# Editing a nanobody against Mediator subunit 31

The target is subunit 31 of Mediator, the complex that helps regulate transcription by RNA polymerase II, here from the Leotiomyceta fungi.

Target sequence: MTTTTTPTRFELELEFVSMLASPTYLSYLASTKILQQPQFVAYLDYLQYWTRPPYVQYLVYPVATLHVLELLQREDFRKDILNPQVVSKLAEELLEGSKRRS

The site is mostly helical, mixing hydrophobic and aromatic side chains with polar and charged ones. The binder is a 120-residue nanobody.

Starting sequence: EVQLVESGGGLVQAGGSLRLSCAASGFTISDVVMTWYRQAPGKEREWVAAIIPDGKTYYADSVKGRFTISRDNSKNTVYLQMNSLKPEDTAVYYCNVLIVLRGWRLADYWGQGTQVTVSS

Numbering runs sequentially along each chain, without an antibody numbering scheme. The nanobody's CDR1 reaches the target's R9, Q39 and Y43, while CDR2 covers A42, D45 and Y46. CDR3 spreads over a patch that includes the target's L12, E15, F16, Y25 and F40.

Every structure and binding effect here is a computational prediction, with no laboratory measurement behind it. Each mutant carries one edit to the incumbent, the best design so far, and is compared with it.

## P53->I

The binder's P53, in CDR2, rests against the target's Y46. Does P53->I help, hurt or leave binding alone? It is predicted to hurt badly, and the starting design remains the incumbent.

The mutant has no reliable modelled placement on the target, so its contacts cannot be read. Proline restricts the backbone and may hold this turn in a shape that isoleucine cannot maintain.

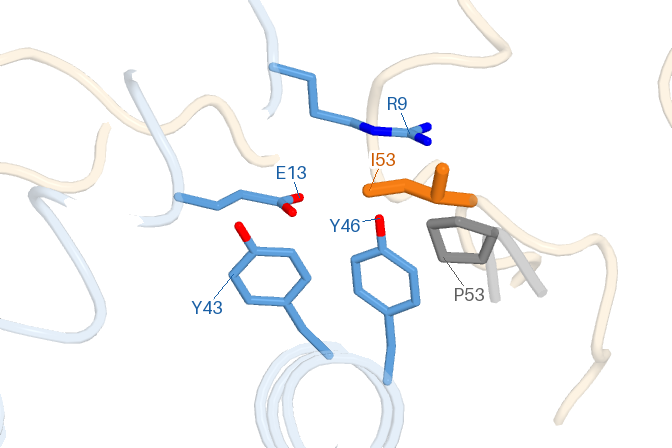
P53->I near the target's R9, E13, Y43 and Y46, with the old side chain in gray, the new one in orange and target residues in blue. In every panel, a dashed line is a polar contact in that particular model; the text follows the consensus of the predictions, so the two can differ.

## I52->L

Next door, the binder's I52 touches the target's A42 and Y46. How does I52->L look for binding? Promising: predicted binding improves, and this mutant becomes the incumbent.

L52 keeps those partners and also reaches Y43. The binder's P53 now meets the target's R9 and its D54 meets Y46, while V33 loses Q39 and W104 loses F16. Leucine branches farther from the backbone than isoleucine, which may let CDR2 settle more comfortably against the helix.

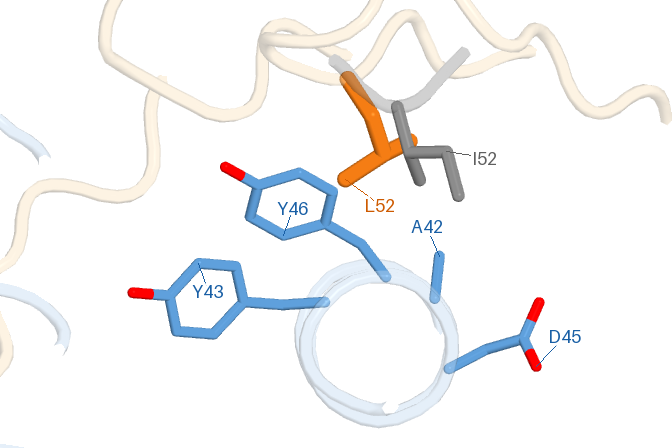
I52->L beside the target's A42, Y43, D45 and Y46.

## Y58->F

The binder's Y58, also in CDR2, lies against the target's A42 and hydrogen-bonds to D45. Following Y58->F, how does the binder compare with the incumbent? It is predicted to bind far worse, and the edit is dropped.

No dependable picture of the complex emerges. Since phenylalanine lacks only tyrosine's hydroxyl, a likely cause is that the acidic D45 loses a polar partner.

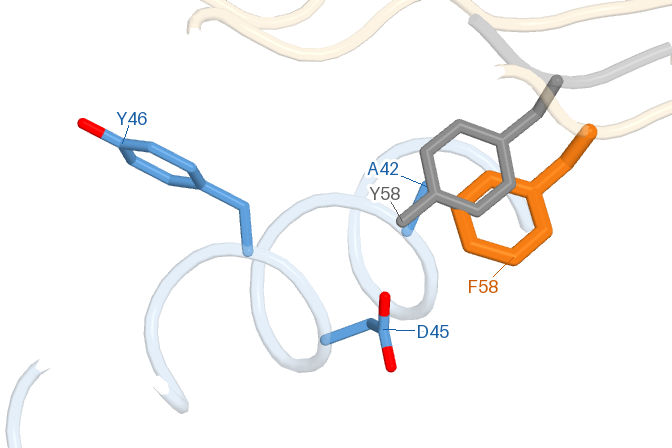
Y58->F beside the target's A42, D45 and Y46.

## W104->G

In CDR3, the binder's W104 presses against the target's E15, M19 and Y25, and its backbone hydrogen-bonds to Y25. Is W104->G tolerated without loss of affinity? Yes, and predicted affinity even improves. The incumbent now carries I52->L/W104->G.

Glycine gives up the side-chain packing but keeps the backbone bond, and the binder's L106 makes contact with the target's I34. Perhaps the loop sits better without a bulky ring, or benefits from backbone angles that glycine adopts easily.

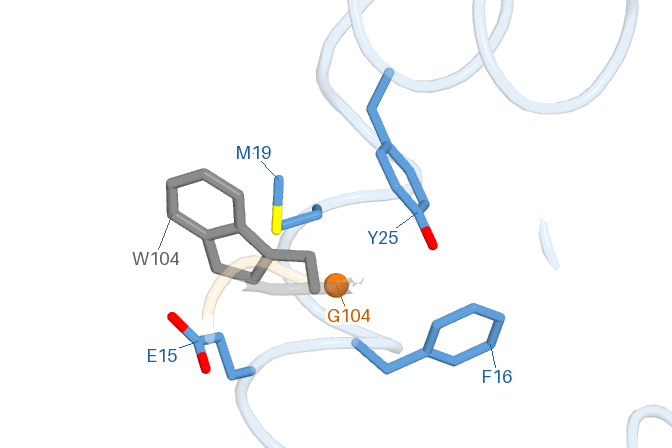
W104->G near the target's E15, F16, M19 and Y25.

## G104->K

The binder's G104 holds the target's Y25 through its backbone alone. Is G104->K likely to make the binder stickier? No, it is predicted to be far less sticky, so glycine stays.

K104 keeps the Y25 bond and touches E15 and M19, without forming a salt bridge. However, the binder's G103 loses its backbone hydrogen bond to E15, and L106 leaves I34. The long side chain seems to push the loop out of position.

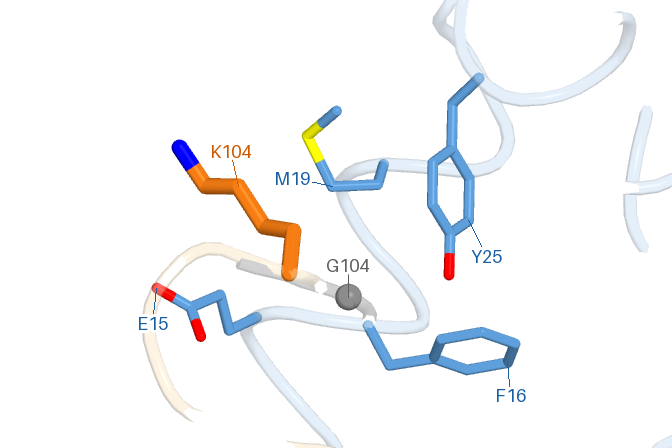
G104->K near the target's E15, F16, M19 and Y25.

## G104->I

Isoleucine puts a branched hydrophobic group in place of the same glycine, whose backbone bonds to the target's Y25. Would G104->I tighten or loosen the grip? It is expected to loosen it greatly, and the incumbent stands.

I104 touches E15, M19 and Y25 and retains the backbone bond, but G103 again loses its bond to E15. Glycine outperforms aromatic, charged and aliphatic residues here, suggesting that loop shape matters more than added packing.

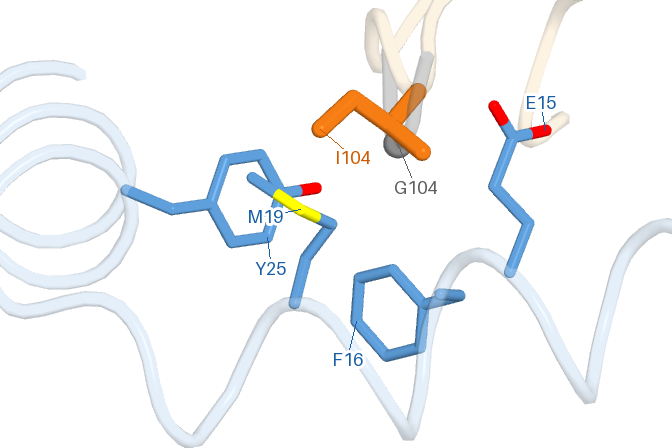
G104->I near the target's E15, F16, M19 and Y25.

## D108->N

Later in CDR3, the binder's D108 has no consistent contact with the target. Is D108->N helpful, harmful or neutral? Helpful, by prediction, and it joins I52->L/W104->G in the incumbent.

N108 hydrogen-bonds to the target's Q37 and Q39. The edit also removes a negative charge that may be costly to keep beside this uncharged patch. This mutant alone cannot separate the two explanations.

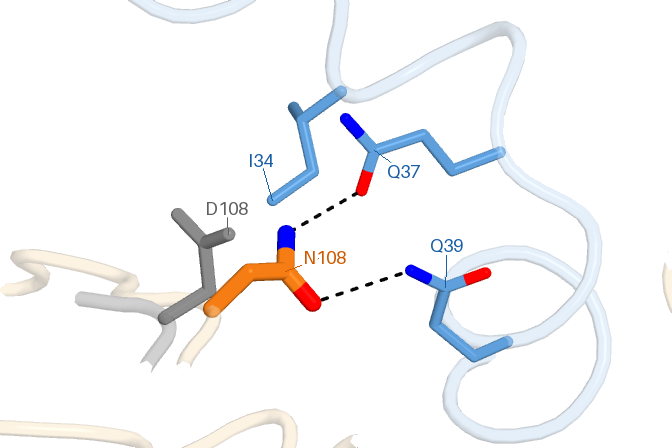
D108->N near the target's I34, Q37 and Q39.

## L98->S

At the base of CDR3, the binder's L98 nestles against the target's Q39 and F40. What is the outlook for L98->S? Poor: modelled binding deteriorates, and leucine is kept.

S98 only grazes I34 and Q37. CDR2 contacts change too: P53 gains some, but L52 leaves Y43, and both K56 and Y58 lose their polar links to the target's D45. A small polar residue probably leaves a gap beside F40, allowing the nanobody to shift.

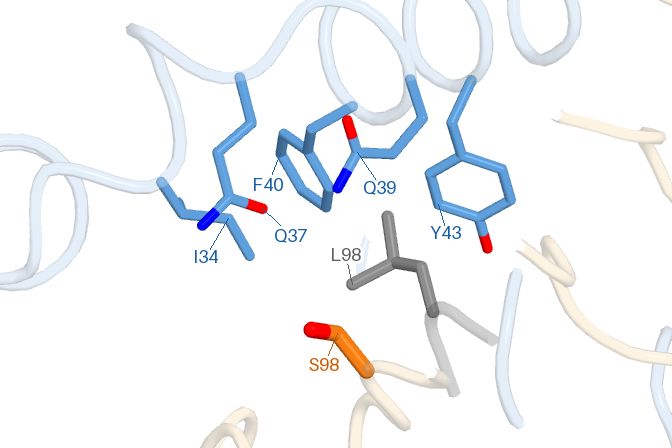
L98->S among the target's I34, Q37, Q39, F40 and Y43.

## G103->A

The binder's G103 makes a backbone hydrogen bond to the target's E15. After G103->A, how does binding compare with the incumbent's? It is predicted to be comparable, so the edit is not adopted.

A103 preserves the bond, and there appears to be room for its methyl group. The binder's R102 gains a salt bridge to E15 and a contact with L12, while T35 replaces V33 against Q39, all without a clear net benefit.

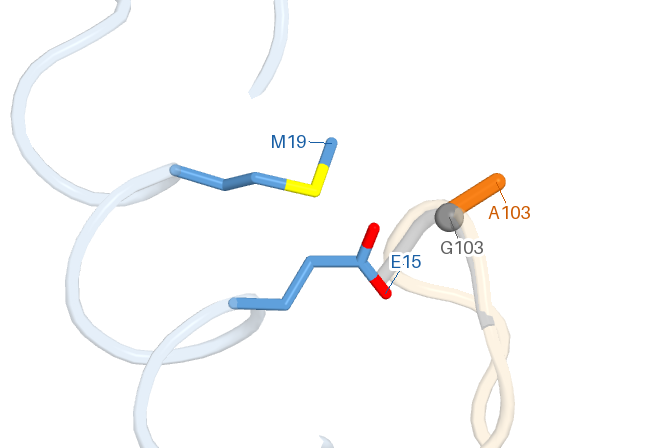
G103->A near the target's E15 and M19.

## Y58->K

In the incumbent, Y58 touches the target's A42 and D45 and hydrogen-bonds to the latter. Can the binder accept Y58->K without losing affinity? Yes, predicted affinity is about unchanged, and the incumbent keeps its tyrosine.

K58 touches the same residues and forms a salt bridge with D45, although V33 loses Q39 and L52 loses Y43. Set beside the phenylalanine result, this suggests that a polar partner for D45 matters more than an aromatic ring.

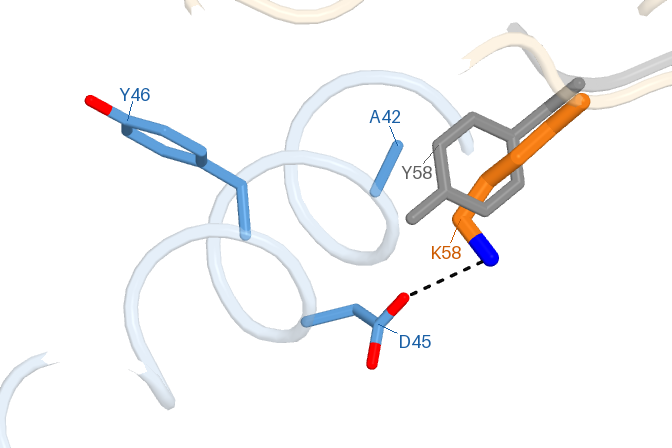
Y58->K beside the target's A42, D45 and Y46.

## L52->D

The binder's L52 lies against the target's A42, Y43 and Y46. Should L52->D make the binder stickier? No, predicted binding stays about level, and leucine remains.

D52 touches only Y46, while the binder's V33 picks up A42. Tolerance of a charge suggests that hydrophobic burial is not essential here. Like leucine, aspartate avoids isoleucine's branch next to the backbone.

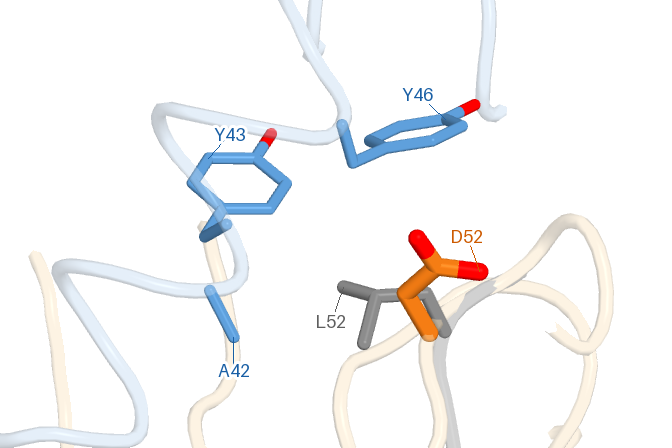
L52->D beside the target's A42, Y43 and Y46.

## I29->V

The binder's I29, in CDR1, makes no lasting contact with the target. Would I29->V strengthen or weaken the grip? Neither, the prediction says, and the edit is set aside.

V29 also stays clear of the target, as might be expected of a conservative change outside the interface. The neighboring S30 loses its backbone hydrogen bond to the target's R9 at no evident cost.

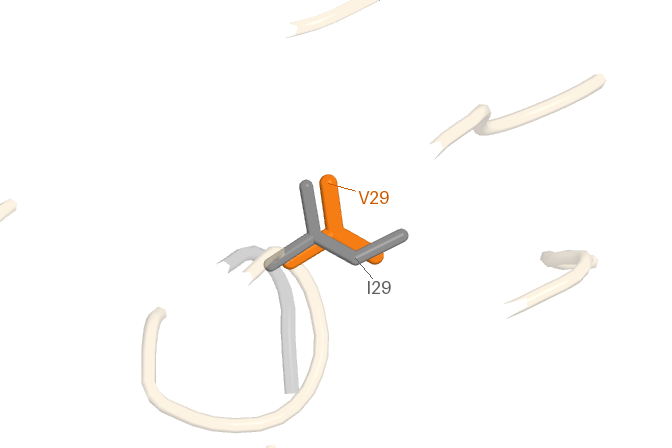
I29->V, with no target residue near enough to be drawn.

## L52->N

Asparagine offers a neutral amide where the binder's L52 meets the target's A42, Y43 and Y46. Does L52->N help, hurt or make no difference? Predicted binding is much the same, so the incumbent is unchanged.

N52 touches A42 and Y46 and hydrogen-bonds to the backbone of A42, while P53 loses R9. Leucine, aspartate and asparagine have similar shapes and fare alike, which points to shape over polarity at this position.

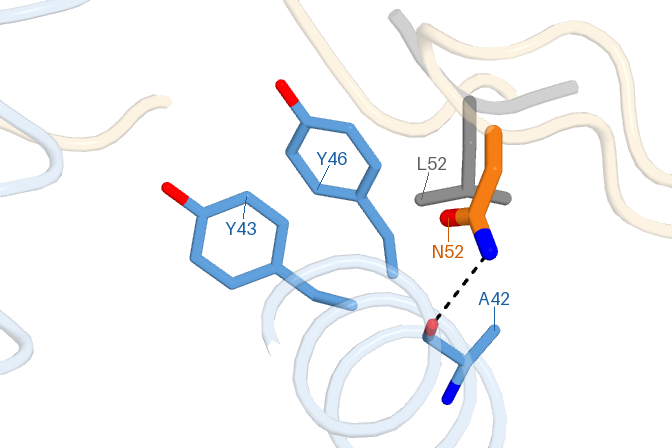
L52->N beside the target's A42, Y43 and Y46.

## V33->Y

The binder's V33, in CDR1, sits centrally against the target's Q39 and Y43. How does V33->Y look for binding? Very poor: predicted binding falls sharply, and valine stays.

Y33 keeps those partners and adds hydrogen bonds to the backbone of Q39 and F40, and the binder's W47 and P53 also gain contacts. But CDR3 loses packing: L98 parts from the target's Q39, V100 from L12, and L106 from F16. The large ring probably acts as a wedge, costing more than its new bonds return.

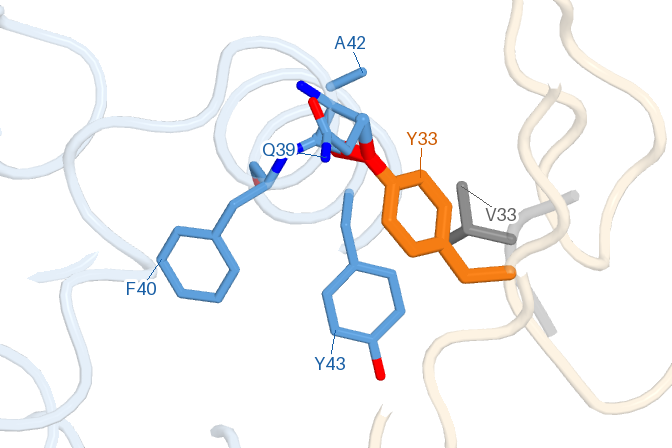
V33->Y among the target's Q39, F40, A42 and Y43.

## S30->Y

The binder's S30 hydrogen-bonds through its backbone to the target's R9. With S30->Y, how does the binder measure up to the incumbent? It is expected to bind comparably, and serine is retained.

Y30 makes the same backbone bond, and elsewhere the binder's T35 meets Q39. The ring finds no partner, so this side chain probably faces solvent.

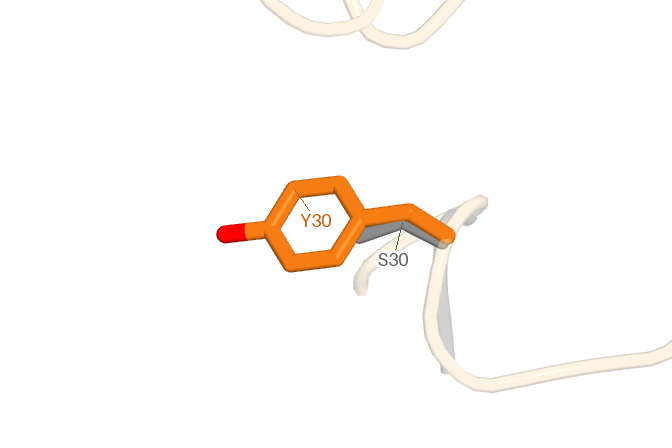
S30->Y, with no target residue close enough to appear.

## N108->T

The binder's N108 hydrogen-bonds to the target's Q37 and Q39. Is N108->T tolerated without loss of affinity? Yes, computed affinity holds about steady, and the incumbent keeps asparagine.

T108 merely brushes Q39, while T35 gains contact with Q39 and S30 loses its bond to R9. Since threonine does about as well without the amide's hydrogen bonds, the earlier gain from D108->N may owe more to removing the negative charge.

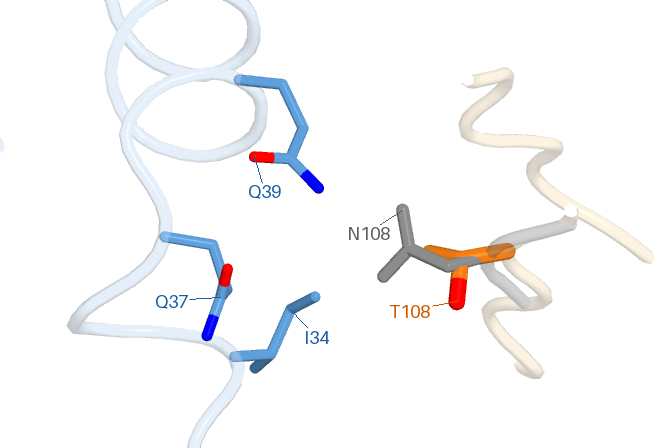
N108->T near the target's I34, Q37 and Q39.

## What this target wants

The best design overall carries I52->L/W104->G/D108->N. It is predicted to bind far better than the starting nanobody, and its interface is modelled with confidence.

Final sequence: EVQLVESGGGLVQAGGSLRLSCAASGFTISDVVMTWYRQAPGKEREWVAAILPDGKTYYADSVKGRFTISRDNSKNTVYLQMNSLKPEDTAVYYCNVLIVLRGGRLANYWGQGTQVTVSS

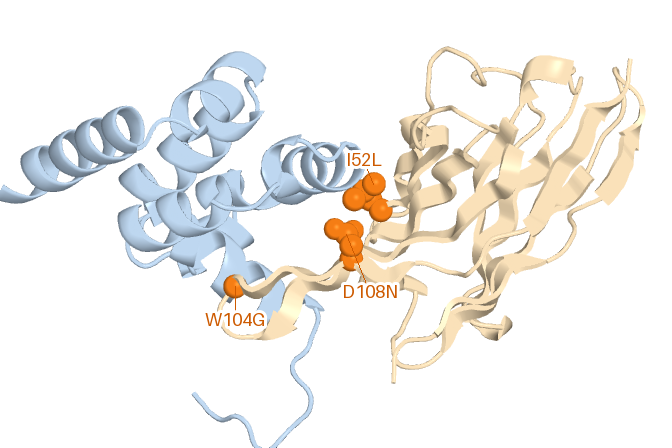
The final complex, with the target in pale blue, the binder in pale orange and side chains that differ from the start as orange spheres.

The predictions favor a hydrophobic center, with the binder's L98, V100 and L106 covering the target's L12, F16, I34, F40 and Y43, and a compact V33 alongside. Of these binder positions, only 33 and 98 are tested, and both a large tyrosine at 33 and a small serine at 98 are disfavored. The framework's Y37 and W47, also untested, meet the target's Q39 and P38.

In CDR2, the predictions favor proline at 53 and a leucine-like shape at 52, whether polar or not. The target's D45 appears to want a polar partner at binder position 58, either tyrosine or lysine, alongside its salt bridge with K56. Phenylalanine at 58 and isoleucine at 52 or 53 are the choices to avoid.

In CDR3, they favor glycine at 104 and a small residue at 103, with backbone bonds to the target's Y25 and E15, and an uncharged polar residue over aspartate at 108. Binder positions 29 and 30 tolerate the edits tried. Above all, the predictions warn against extra bulk at 33 or 104, where new contacts can come at the expense of the surrounding fit.